Design review of a nanobody against a bacterial four-helix bundle protein

The surface this nanobody covers lies along two helices of its target, a bacterial four-helix bundle protein. A small nonpolar patch of alanine, valine, leucine and proline sits among charged side chains, most of them acidic.

Target sequence: METVKSYRDLKVWQRAMDLAVAAYELTRGFPRDEQFGLTSQIRRATVSTAANIAEGYGRSTKGAYLSFLRIAQGSLKEVETHLILATRVSVCTETATKPLLEETDELGRMLRALIVRLEQHVDR

Starting nanobody: QVQLVESGGGLVQAGGSLRLSCAASGRTFSGYTMAWFRQAPGKEREFVAAVNAEGNTNYADSVKGRFTISRDNAKNTVFLQMNSLKPEDTAVYYCAASILFYPSTSPSRYQYWGQGTQVTVSS

Residues are numbered sequentially along each chain, without an antibody numbering scheme. All structures here are computational predictions, and every outcome is calculated from the modelled interface rather than measured.

Step 1 makes the edit Y32→W in CDR1, where the tyrosine rests against target P99 and hydrogen-bonds to target E102. The modelled interface deteriorates sharply relative to the start. No reliable pose emerges, so any reason is an inference, but the larger indole probably cannot reproduce both the ring's fit and the hydroxyl's bond.

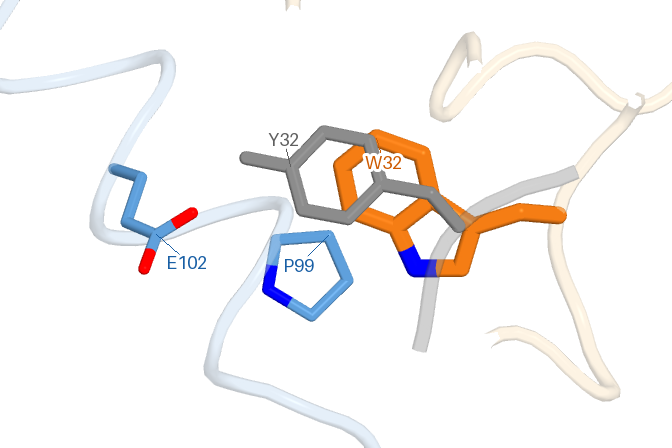
Y32→W near target P99 and E102, with the old side chain gray, the new one orange and target residues blue. Throughout, dashed lines are the polar contacts of just the one model drawn; a bond that most other predictions lack is treated as absent in the text.

Step 2 tries S30→D, at a CDR1 serine that only grazes target T95. The modelled interface improves, and the edit is carried forward. The aspartate forms a salt bridge with target K98, while binder T28 gains hydrogen bonds to that lysine and binder L100 comes against target E25. A negative charge here may help settle the loop beside the lysine.

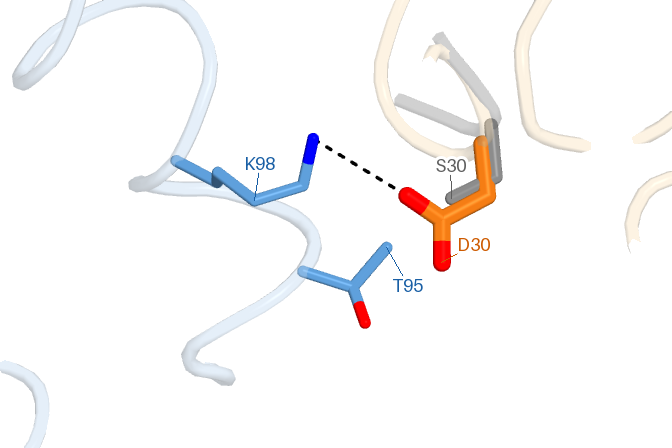
S30→D beside target T95 and K98.

Step 3 turns to CDR3 with I99→T. The isoleucine spans both helices, touching target D18, A22, P99 and E103. The calculation strongly disfavors the edit against the best design so far, and the variant cannot be placed with confidence. A smaller, polar side chain likely fills this central, partly nonpolar spot poorly.

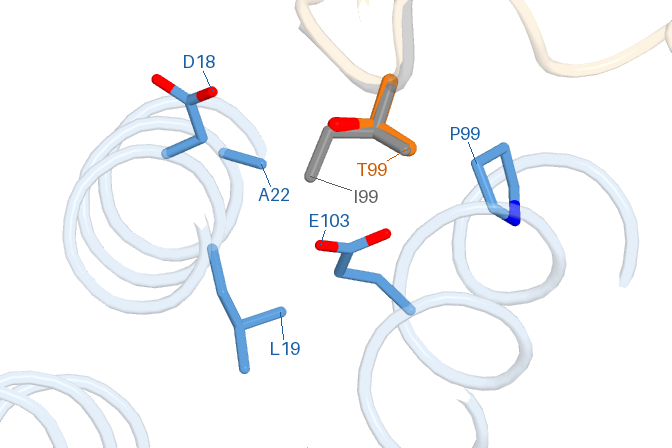
I99→T laid onto the earlier design's pose, among target D18, L19, A22, P99 and E103.

In step 4, Q111→Y replaces a CDR3 glutamine that lies against target R15 and hydrogen-bonds to target D18. This edit is favored and joins D30 in the best design so far. The tyrosine keeps the hydrogen bond and spreads over target R15, D18 and E103, and this broader coverage plausibly explains the gain. Elsewhere, binder R109 now packs against target D18, and binder R27 is no longer close to the like charge of target R109. Binder D30 loses its salt bridge, however, and binder I99 its contact with target D18.

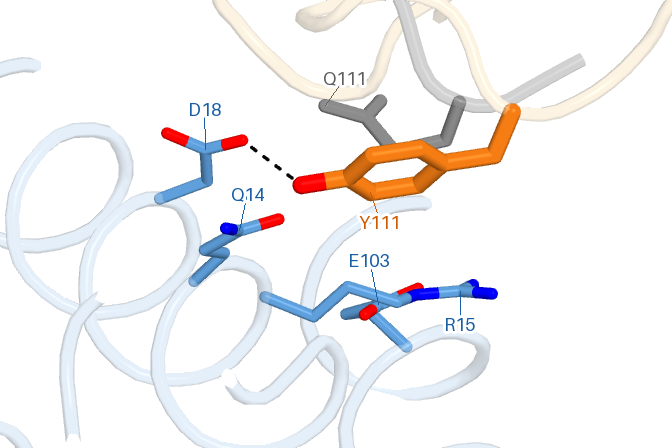
Q111→Y with target Q14, R15, D18 and E103.

Step 5 is G31→R, at a CDR1 glycine in light contact with target T95 and P99. The result is a large deterioration, with no dependable model of the complex. There may be too little room for a side chain, or the loop may need glycine's backbone freedom.

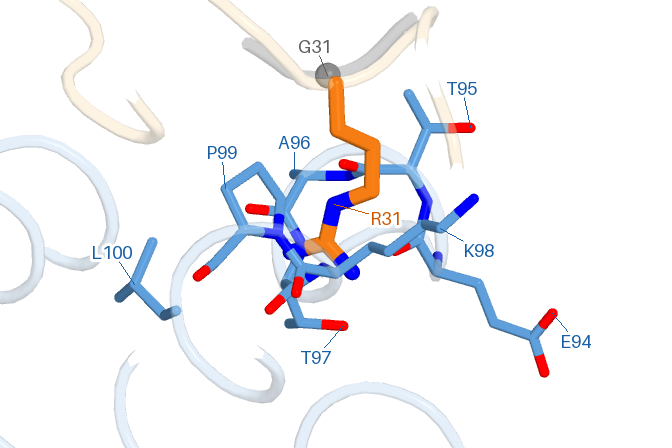
G31→R laid onto the earlier design's pose, along the target stretch from E94 to L100.

Step 6 combines Y32→S/Y102→L. Binder Y32 lies against target P99 and E102 and hydrogen-bonds to the latter, while Y102 in CDR3 leans on target E25. The pair is heavily disfavored and yields no trustworthy pose. Serine seems too short to replace the tyrosine's contacts, though the two edits cannot be judged separately.

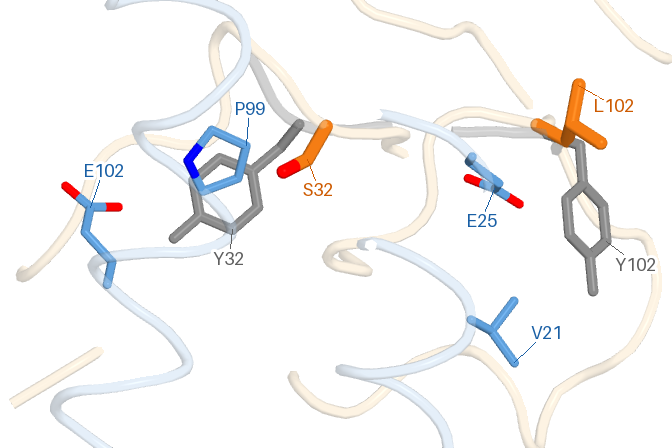
Y32→S/Y102→L with target V21, E25, P99 and E102.

Step 7 makes D30→W in CDR1, where the aspartate by now only brushes target T95 and K98. The modelled interface deteriorates greatly. Tryptophan makes just a glancing contact with target T95, and the contacts alone do not explain so large a loss. The aspartate's charge may help near target K98 even without a salt bridge.

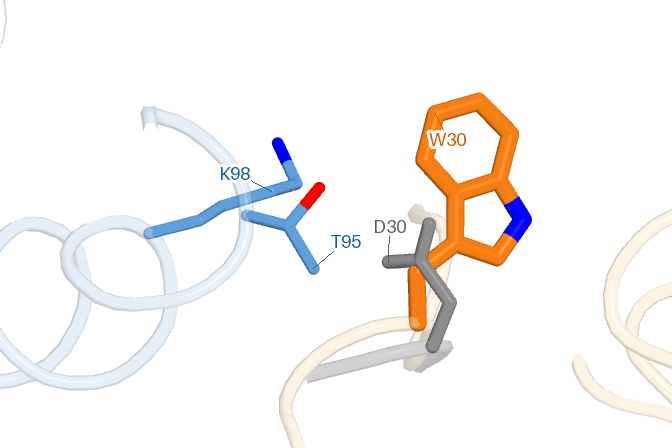
D30→W beside target T95 and K98.

Step 8 pairs two CDR1 edits, R27→N/G31→T. The arginine lies against target E102 in a salt bridge, and the glycine skims target T95 and P99. The calculation disfavors the pair by a wide margin and finds no reliable placement. Losing the charge pair, crowding the glycine's position, or both could be responsible.

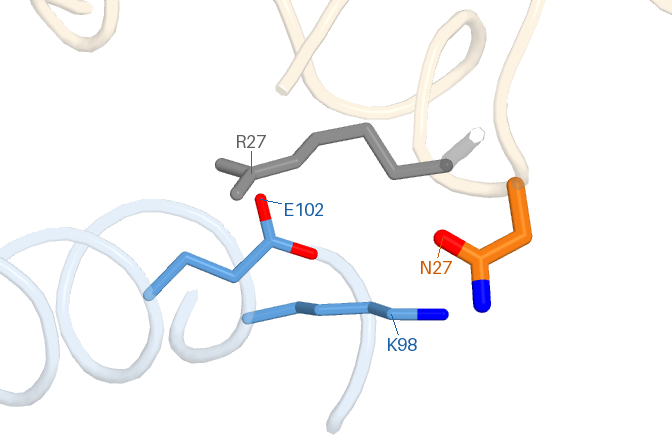
R27→N near target K98 and E102.

Step 9 introduces Y32→R/F101→Y. Binder Y32 contacts target P99 and E102, and F101 in CDR3 rests on target E25 while bonding to it through the backbone. The modelled interface deteriorates substantially. Yet binder R32 still touches target P99 and forms a salt bridge with target E102, binder Y101 keeps the phenylalanine's contacts, and binder D30 regains its bridge to target K98. These contacts do not readily account for the result. Perhaps a flexible arginine is a poor substitute for the ring, but neither edit is tested alone.

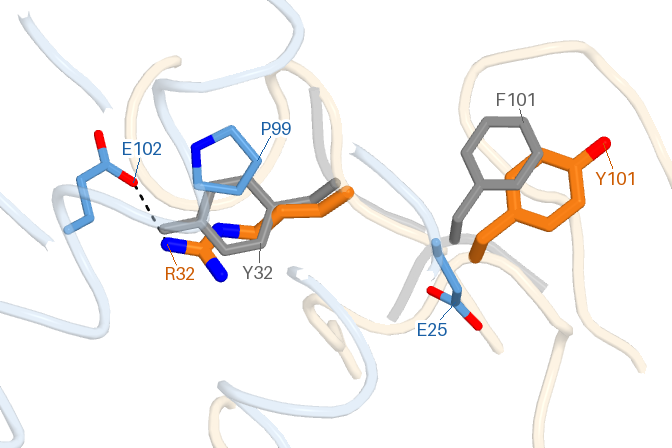
Y32→R/F101→Y with target E25, P99 and E102.

Step 10 applies Y32→W to the design that now carries D30 and Y111, where the tyrosine touches target P99 and E102 and hydrogen-bonds to the glutamate. As in step 1, the edit is strongly disfavored and the pose is uncertain. The edits gained since then apparently do nothing to accommodate the larger ring.

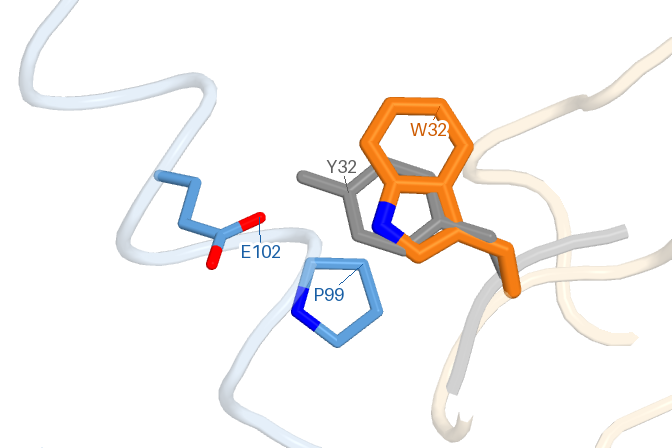
Y32→W beside target P99 and E102.

Step 11 makes two conservative CDR3 edits, I99→V/R109→K. The isoleucine touches target A22, P99 and E103, and the arginine lies against target D18 in a salt bridge. Together they cause a steep deterioration of the modelled interface. Valine keeps target P99 and E103 but no longer reaches A22, while lysine keeps the salt bridge without the packing. Both losses fall on the same helix and suggest that reach matters, although the share of each is unknown.

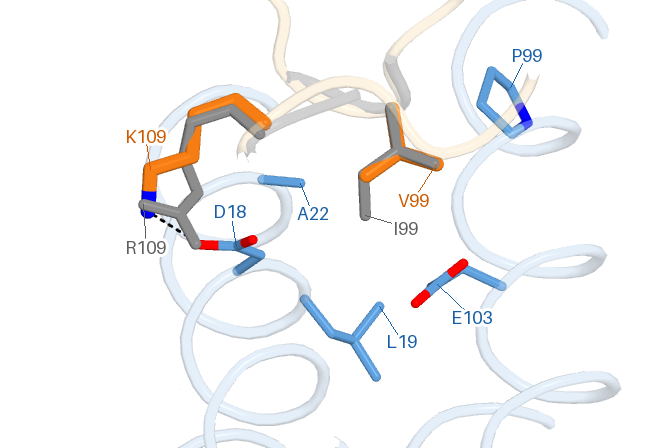
I99→V/R109→K among target D18, L19, A22, P99 and E103.

Step 12 tests Y32→L, exchanging the ring that sits on target P99 and bonds to target E102 for a branched aliphatic group. The calculation weighs heavily against it, and no convincing pose results. Leucine cannot make the side-chain hydrogen bond, and nonpolar bulk alone appears insufficient.

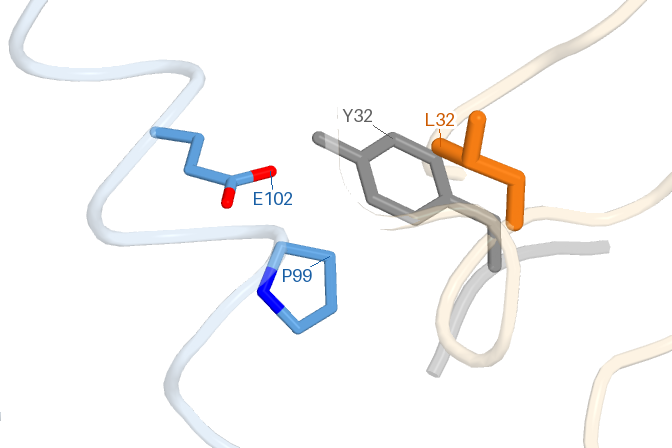
Y32→L beside target P99 and E102.

Step 13 changes neighbors in CDR3, F101→L/Y102→R. Both aromatic residues lie against target E25, and F101 also bonds to it through the backbone. The modelled interface improves, and both edits enter the best design so far. Binder L101 retains the phenylalanine's contacts, while binder R102 trades the tyrosine's packing for a backbone hydrogen bond to target E25, a bond this position also makes in the starting design. Backbone bonds may leave the side chains some freedom, and a positive charge may suit this acidic spot, but the gain cannot be assigned to either edit.

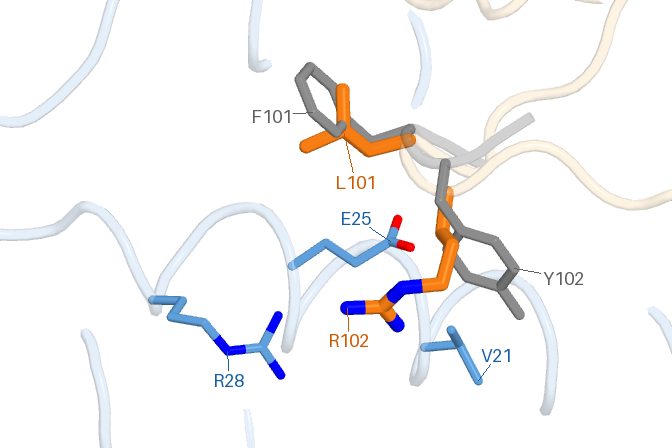
F101→L/Y102→R with target V21, E25 and R28.

Step 14 is Y32→V/L101→F. The tyrosine packs against target P99 and bonds to target E102, and the leucine meets target E25 through packing and a backbone bond. This combination is strongly disfavored, leaving no credible pose. Since phenylalanine is accommodated in earlier designs, the valine is the likelier cause, though this step does not isolate it.

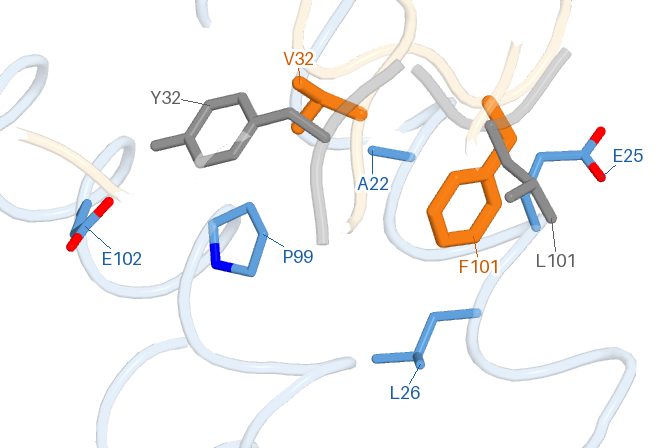
Y32→V/L101→F with target A22, E25, L26, P99 and E102.

Step 15 tries Y32→H, putting a smaller aromatic ring where tyrosine meets target P99 and hydrogen-bonds to target E102. The modelled interface deteriorates severely. Histidine stays against the proline but loses the bond to the glutamate, suggesting that the reach of the tyrosine hydroxyl matters along with the ring.

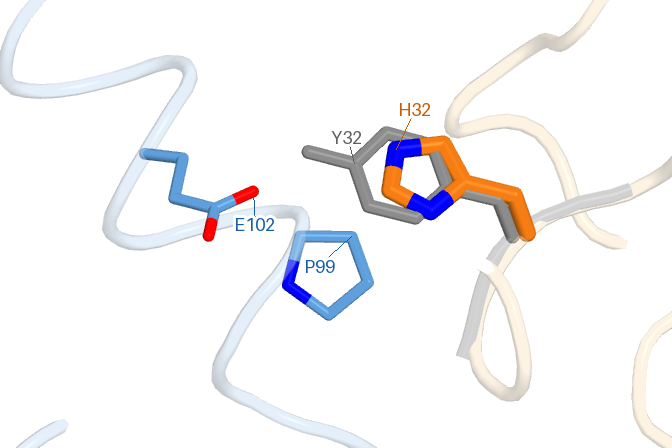
Y32→H beside target P99 and E102.

The best design overall comes from step 13 and carries S30→D/F101→L/Y102→R/Q111→Y. The calculation favors it greatly over the start, and its interface is predicted with confidence.

Final nanobody: QVQLVESGGGLVQAGGSLRLSCAASGRTFDGYTMAWFRQAPGKEREFVAAVNAEGNTNYADSVKGRFTISRDNAKNTVFLQMNSLKPEDTAVYYCAASILLRPSTSPSRYYYWGQGTQVTVSS

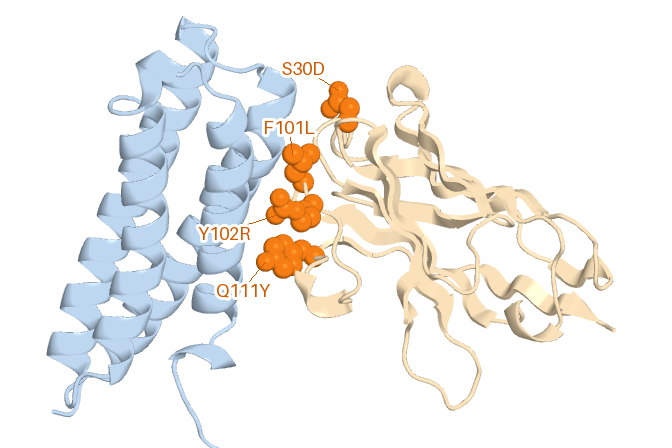
The whole final complex, with the target pale blue, the binder pale orange and the side chains that differ from the start as orange spheres.

Against this target, the predictions favor a nonpolar center surrounded by partners for the charged side chains. Binder I99 bridges target A22, P99 and E103, beside binder L100 on target D18, V21 and A22. Binder position 32 calls for tyrosine, with its ring on target P99 and its hydroxyl bonded to target E102, which also pairs with binder R27. Target D18 is well served by arginine at binder position 109 and tyrosine at 111. Near target K98, aspartate is preferred at binder position 30, although the final hydrogen bond to that lysine comes from binder T28. Target E25 takes backbone bonds from binder positions 101 and 102, where leucine and arginine are favored as a pair.

The predictions argue against replacing binder Y32, putting a large side chain at G31 or D30, or making I99 smaller and polar. Shortening binder R27 or R109 also looks unwise, though that evidence comes only from paired edits.